The binder covered a mostly helical surface of a putative PIN-family toxin from Chloroflexota, where nonpolar and aromatic side chains lie beside charged loops. All structures and outcomes here were computed, so every effect on binding is a prediction rather than a measurement.

Target: MTRAVLDTNVWIGAILRFGAAHQLYLRAEAGDYTAVASHPILHEIVRTLRAYFNLPDESTYEWWLRLVGLCDVIQVTSLLNVVERDPDDNKFIECALDGHCKYVVSQDGDLLELGSYAGIQIIKLGRFLRLLESAS

Starting binder: DERRFSEIAEAMMERLSDEEFERLGERLARGMDEASEDEEEDEVFVRIINAFIRVAKRRRARRGDDDDDDDQ

Backbone model:
Amino acid sequence: MTRAVLDTNVWIGAILRFGAAHQLYLRAEAGDYTAVASHPILHEIVRTLRAYFNLPDESTYEWWLRLVGLCDVIQVTSLLNVVERDPDDNKFIECALDGHCKYVVSQDGDLLELGSYAGIQIIKLGRFLRLLESAS
Amino acid sequence: DERRFSEIAEAMMERLSDEEFERLGERLARGMDEASEDEEEDEVFVRIINAFIRVAKRRRARRGDDDDDDDQ
């Protein structure tokens, strides 16, 4: 089973709009891959929805429950400093490493420029969707 | 490229007034009203989300709001 970390902004895109990012949420729900997350990632999603997009608290809580139930939520013990320009982004690589993921899915230039780390590939959401489609 | 896109988008957003920036956030939050099957538009949407969040964090830091101020 393919295991991948979606970065926070891919999750926000999936929550706010019925498009390609939302299709990644639906495919995880269908069991086409395992979405791996950590508490720091989930907390960032909730904080972002509430603080920057003013999503109603009830809707935000419903998404929290959906994501906690959907994702393989792992405890991260690795501490990395491989994304120098934005240290907050290291949590996605740490989660992917400790969660035994093949991919980190992101549209962020700093993450994408890293390209890979320890066999983990950092790819765009459209490419990940196509990989899932061809595996079906 | 993705970094150049983000830099340009952030620069444009930094020039907005607080009111204009808040309206942009409301517009982005309503993105759920339009379904899209265009993969490239959704990739751009996620990059715009990224830029917006980065600018929002900087604006919040300039105001000194570290404690979940509910002005929003």

## Candidate 1: E43L

Glu43, in the binder's third helix, had no assignable contacts, because the starting design could not be placed reliably on the target. The mutation was predicted to be neutral and was not kept. Leucine lay against the target's Leu125 and Gly126, apparently to little advantage.

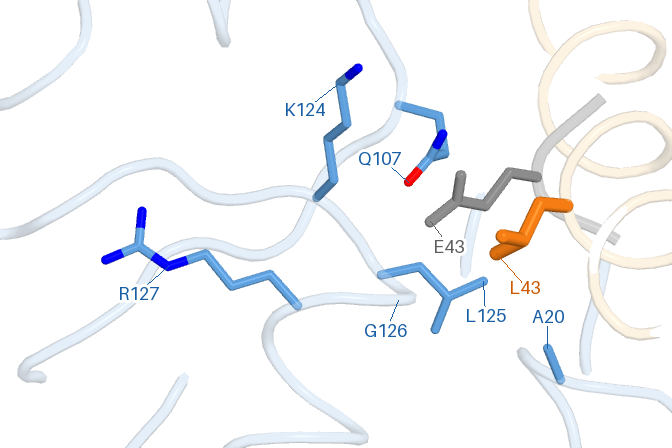
E43L near target Leu125 and Gly126, with the old side chain gray, the new one orange and target residues blue. In every panel, a dashed line is a polar contact in that particular model; a bond that most other predictions lack is treated as absent in the text.

## Candidate 2: R47M

Arg47, a turn further along, likewise had no known partners. Methionine was predicted to be beneficial, giving a new best design so far. It packed against the target's Gln107, where a flexible, uncharged chain may settle more easily than arginine.

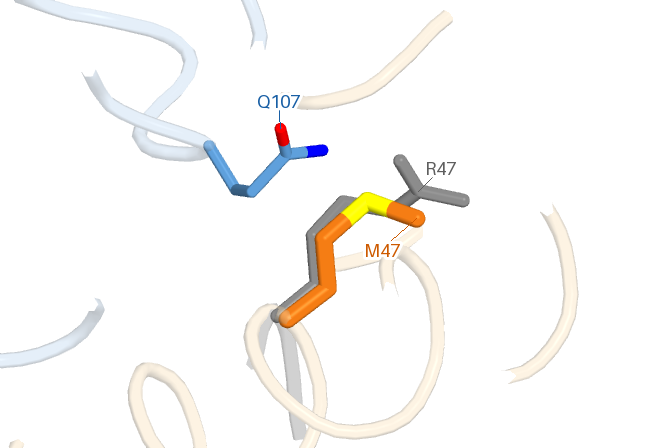
R47M beside target Gln107.

## Candidate 3: D33N + E39D + F45L + R54Q

Binder loop residue Asp33 had no lasting contact. In helix 3, Glu39 met the target's Gly126 and Arg130, Phe45 rested on Gly13, Leu16 and Arg17, and Arg54 formed salt bridges with Asp86, Asp108 and Asp110. The combination was predicted to be strongly deleterious and was dropped. The binding pose became uncertain. Lost charge pairing and reduced packing were plausible causes, but no single mutation could be blamed.

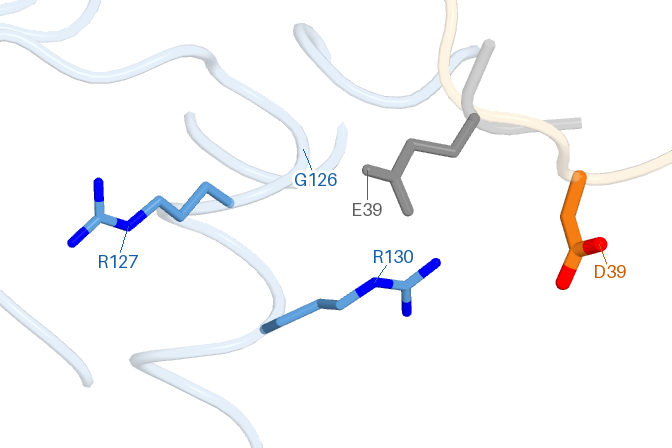
E39D near target Gly126, Arg127 and Arg130, with the variant overlaid on the earlier design's pose.

## Candidate 4: N50Y

Asn50, in binder helix 3, hydrogen-bonded to and packed against the target's Asn9. The predicted effect was neutral, so asparagine stayed. Tyrosine touched the target's Asp7, Asn9 and Asp108, perhaps offsetting the lost hydrogen bond with broader packing.

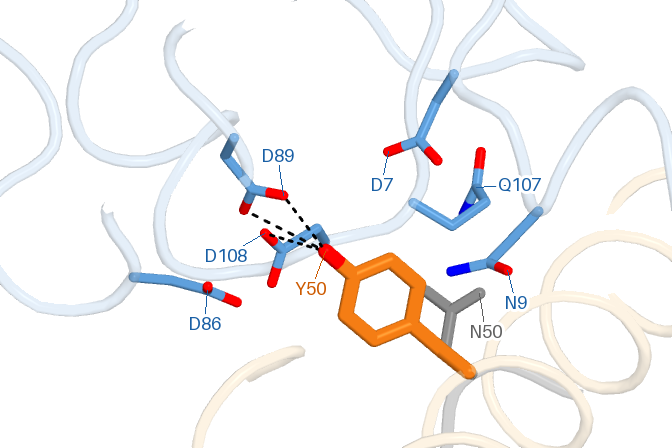
N50Y among target Asp7, Asn9 and Asp108.

## Candidate 5: F52L

Phe52, in binder helix 3, leaned on the target's Tyr52 and Phe53. Leucine was predicted to be deleterious and was discarded. No reliable pose remained, suggesting that this aromatic patch needed a ring opposite it.

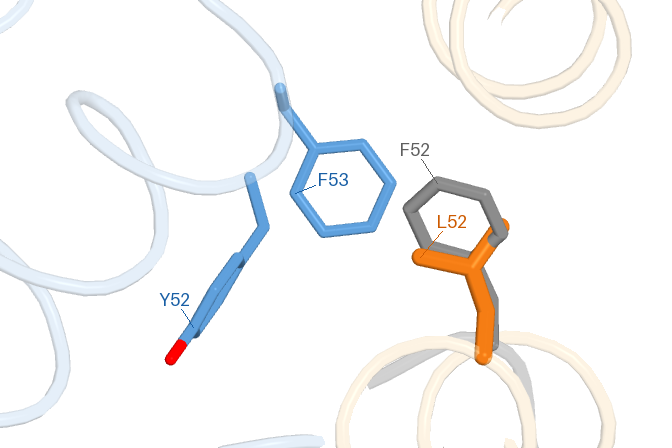
F52L beside target Tyr52 and Phe53.

## Candidate 6: L28I

Leu28, in binder helix 2, touched the target's Phe53. This mutation was predicted to be strongly beneficial and was carried forward. Isoleucine touched the same residue, while binder Asn50 lost its packing against target Asn9. Branching nearer the backbone may have improved the fit, but the contacts did not explain so large a gain.

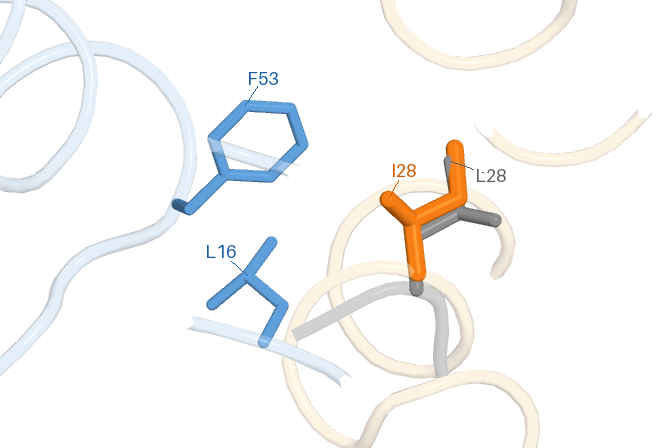
L28I near target Leu16 and Phe53.

## Candidate 7: E39V + F52Y + D70P + D71V

The binder's Glu39 packed on target Gly126 and paired with Arg130, and its Phe52 touched target Phe53. In the tail, Asp70 and Asp71 only grazed the target's Arg47 and His43, respectively. Together the mutations were predicted to be beneficial, and all four entered the best design so far. Val39 now lay on target Ala20, Tyr52 kept the Phe53 contact, and neither new tail residue held on to the target. The nonpolar pairing with Ala20 may have helped, though individual contributions were not separated.

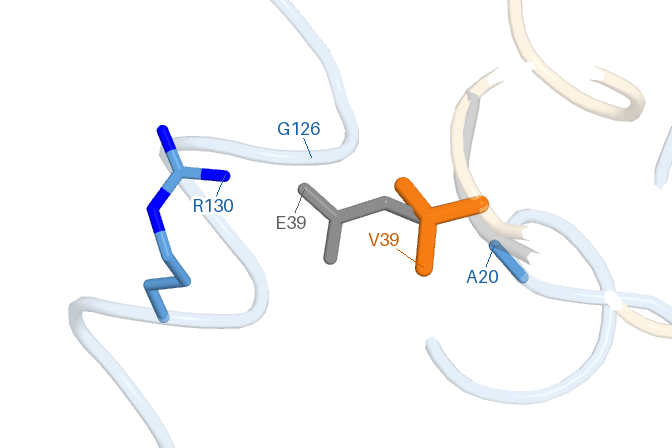
E39V near target Ala20, Gly126 and Arg130.

## Candidate 8: V44L

Val44, in binder helix 3, made no persistent contact with the target. The change was predicted to be neutral and was left out. Leucine made none either, so its extra carbon probably had nothing to add to the interface.

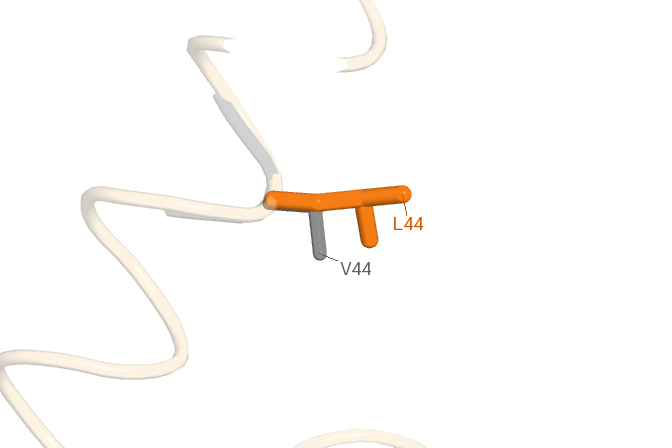
V44L, with no target residue near enough to be drawn.

## Candidate 9: A29M

Ala29, in binder helix 2, sat against the target's Phe53. A deleterious effect was predicted, and alanine remained. Methionine reached the same ring without gaining a partner, and may have crowded a space suited to a methyl group.

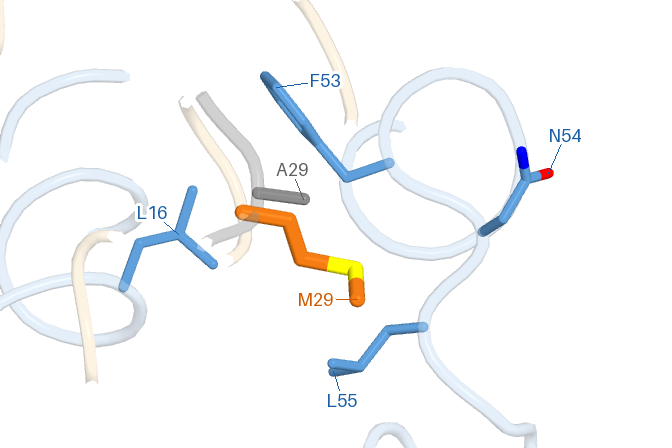
A29M near target Leu16, Phe53, Asn54 and Leu55.

## Candidate 10: R3E

Arg3, in binder helix 1, formed salt bridges with the target's Asp110 and Glu113 while lying against the similarly charged Arg85. Reversing the charge was predicted to be deleterious, so arginine was retained. Glutamate paired with Arg85 but faced both acids, and their repulsion likely outweighed the new attraction.

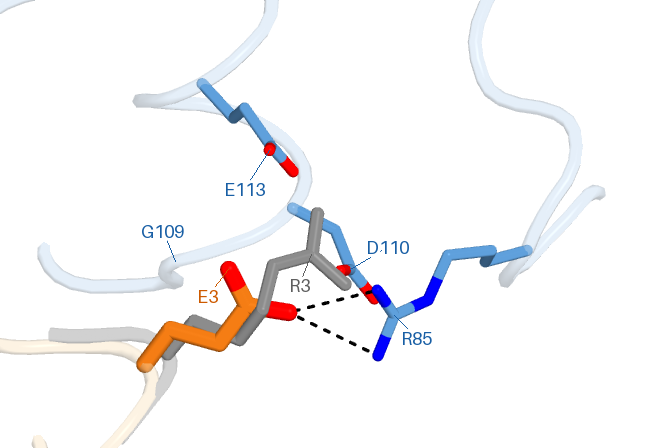
R3E among target Arg85, Asp110 and Glu113.

## Candidate 11: Y52M

The binder's Tyr52 packed against the target's Phe53. Methionine was predicted to be strongly deleterious and was not adopted. It still touched Phe53, so, as with leucine earlier, being nonpolar seemed insufficient without a flat, rigid ring.

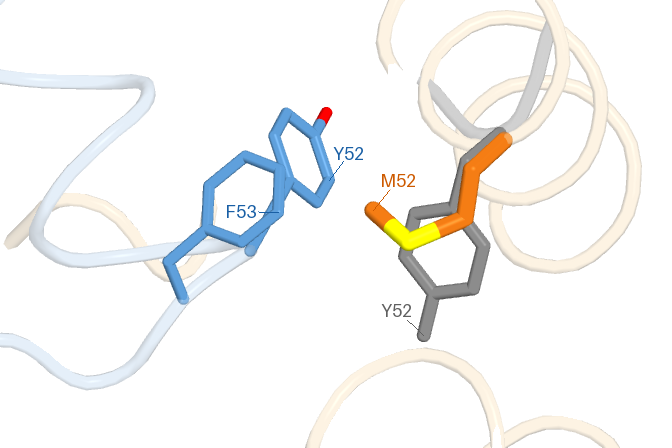
Y52M beside target Tyr52 and Phe53.

## Candidate 12: E2D + I28L + V39E + P70D

Glu2, in binder helix 1, packed on the target's Leu112 and Lys124 and formed a salt bridge with the latter. Ile28 touched target Phe53, Val39 touched Ala20, and Pro70 had no regular partner. The set was predicted to be strongly deleterious and was abandoned. The binder could no longer be placed with confidence. Undoing the favorable L28I probably contributed, although the other three mutations could have mattered too.

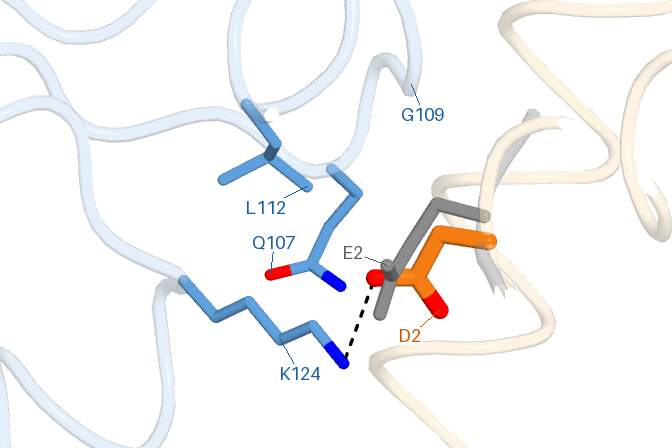
E2D near target Leu112 and Lys124.

## Candidate 13: I53V

Ile53, in binder helix 3, contacted the target's Thr48, Tyr52 and Phe53. Valine was predicted to be beneficial and joined the best design so far. It kept both aromatic partners and gave up Thr48, while binder Lys57 gained a salt bridge with target Glu44. Removing one carbon may have let the helix settle into that pairing.

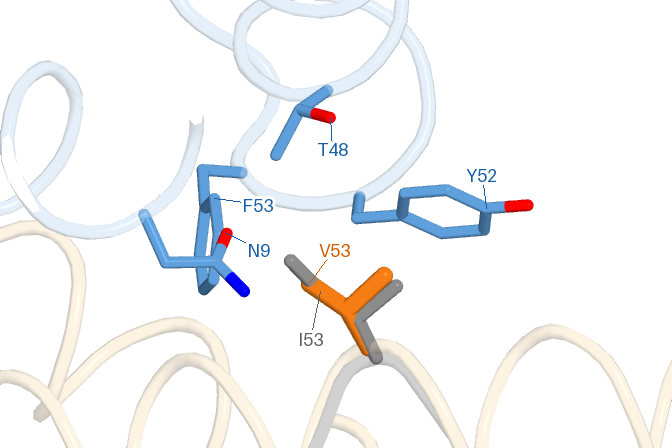
I53V near target Thr48, Tyr52 and Phe53.

## Candidate 14: Y52E

The binder's Tyr52 still rested on the target's Phe53. The prediction for glutamate was strongly deleterious, and tyrosine stayed. The model gave no dependable pose, probably because the mutation both removed the ring and put a charge against a nonpolar surface.

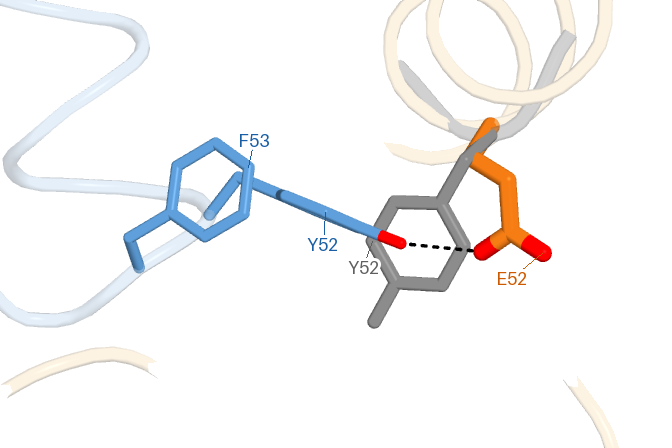
Y52E beside target Tyr52 and Phe53.

## Candidate 15: F45L

The binder's Phe45 spanned the target's Gly13, Leu16 and Arg17. On its own, this mutation was predicted to be deleterious and was set aside. Leucine reached only Arg17, and binder Asp42 lost its hydrogen bond to the backbone of target Ala21. The larger ring likely filled the space that glycine leaves open and steadied nearby contacts.

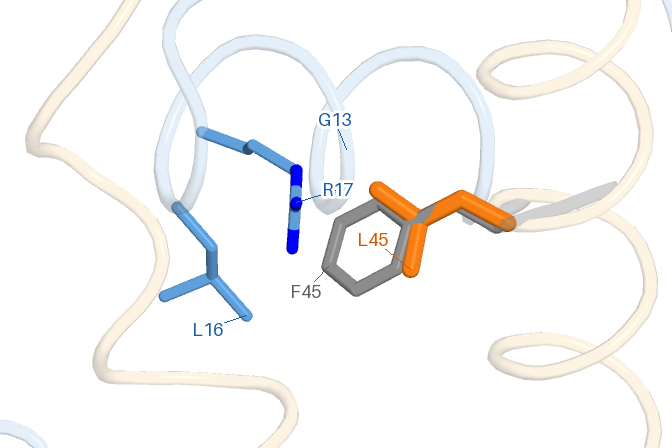
F45L near target Gly13, Leu16 and Arg17.

## Candidate 16: V39Q

The binder's Val39 lay against the target's Ala20. Glutamine was predicted to be strongly deleterious, so valine was kept. It traded Ala20 for a hydrogen bond to target Arg130, and binder Asp42 again lost its bond to the Ala21 backbone. A compact nonpolar residue seemed to seat this end of the helix better than a long polar one.

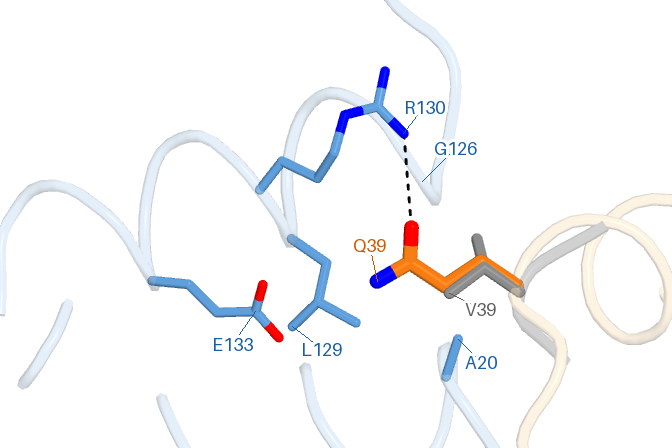
V39Q near target Ala20, Gly126 and Arg130.

## What the target wants

The best design overall was candidate 13, carrying L28I + E39V + R47M + F52Y + I53V + D70P + D71V. It had a confidently modeled interface and was predicted to be a large improvement on the start.

Final binder: DERRFSEIAEAMMERLSDEEFERLGERIARGMDEASEDVEEDEVFVMIINAYVRVAKRRRARRGDDDDDPVQ

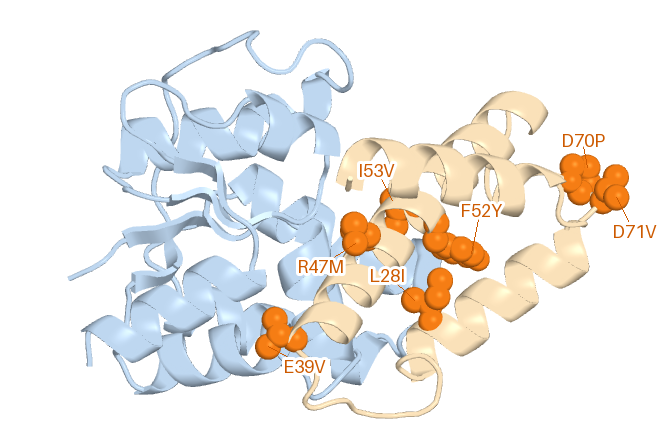
The final complex, with the target pale blue, the binder pale orange and side chains that differ from the start as orange spheres.

The predictions favored closely fitted packing around the target's Phe53: isoleucine at binder position 28, a small alanine at 29, an aromatic ring at 52 and valine at 53. Elsewhere along helix 3, they favored valine at 39 against target Ala20, phenylalanine at 45 over Gly13 and Leu16, and methionine at 47 against Gln107. Binder Val46 and Ile49 added packing around target Asn9 but were never varied.

Complementary charges surrounded this core. Binder position 3 favored a positive side chain facing the target's Asp110 and Glu113. The model also paired binder Arg54 with target Asp86, Asp108 and Asp110, Lys57 with Glu44, Glu2 with Lys124, and Glu41 and Asp42 with Arg17, though none of these was mutated alone.

The predictions argued against losing the ring at binder position 45 or 52, adding bulk at 29, placing glutamine at 39 or putting an acid at 3. The substitutions tried at 43, 44 and 50 made little predicted difference.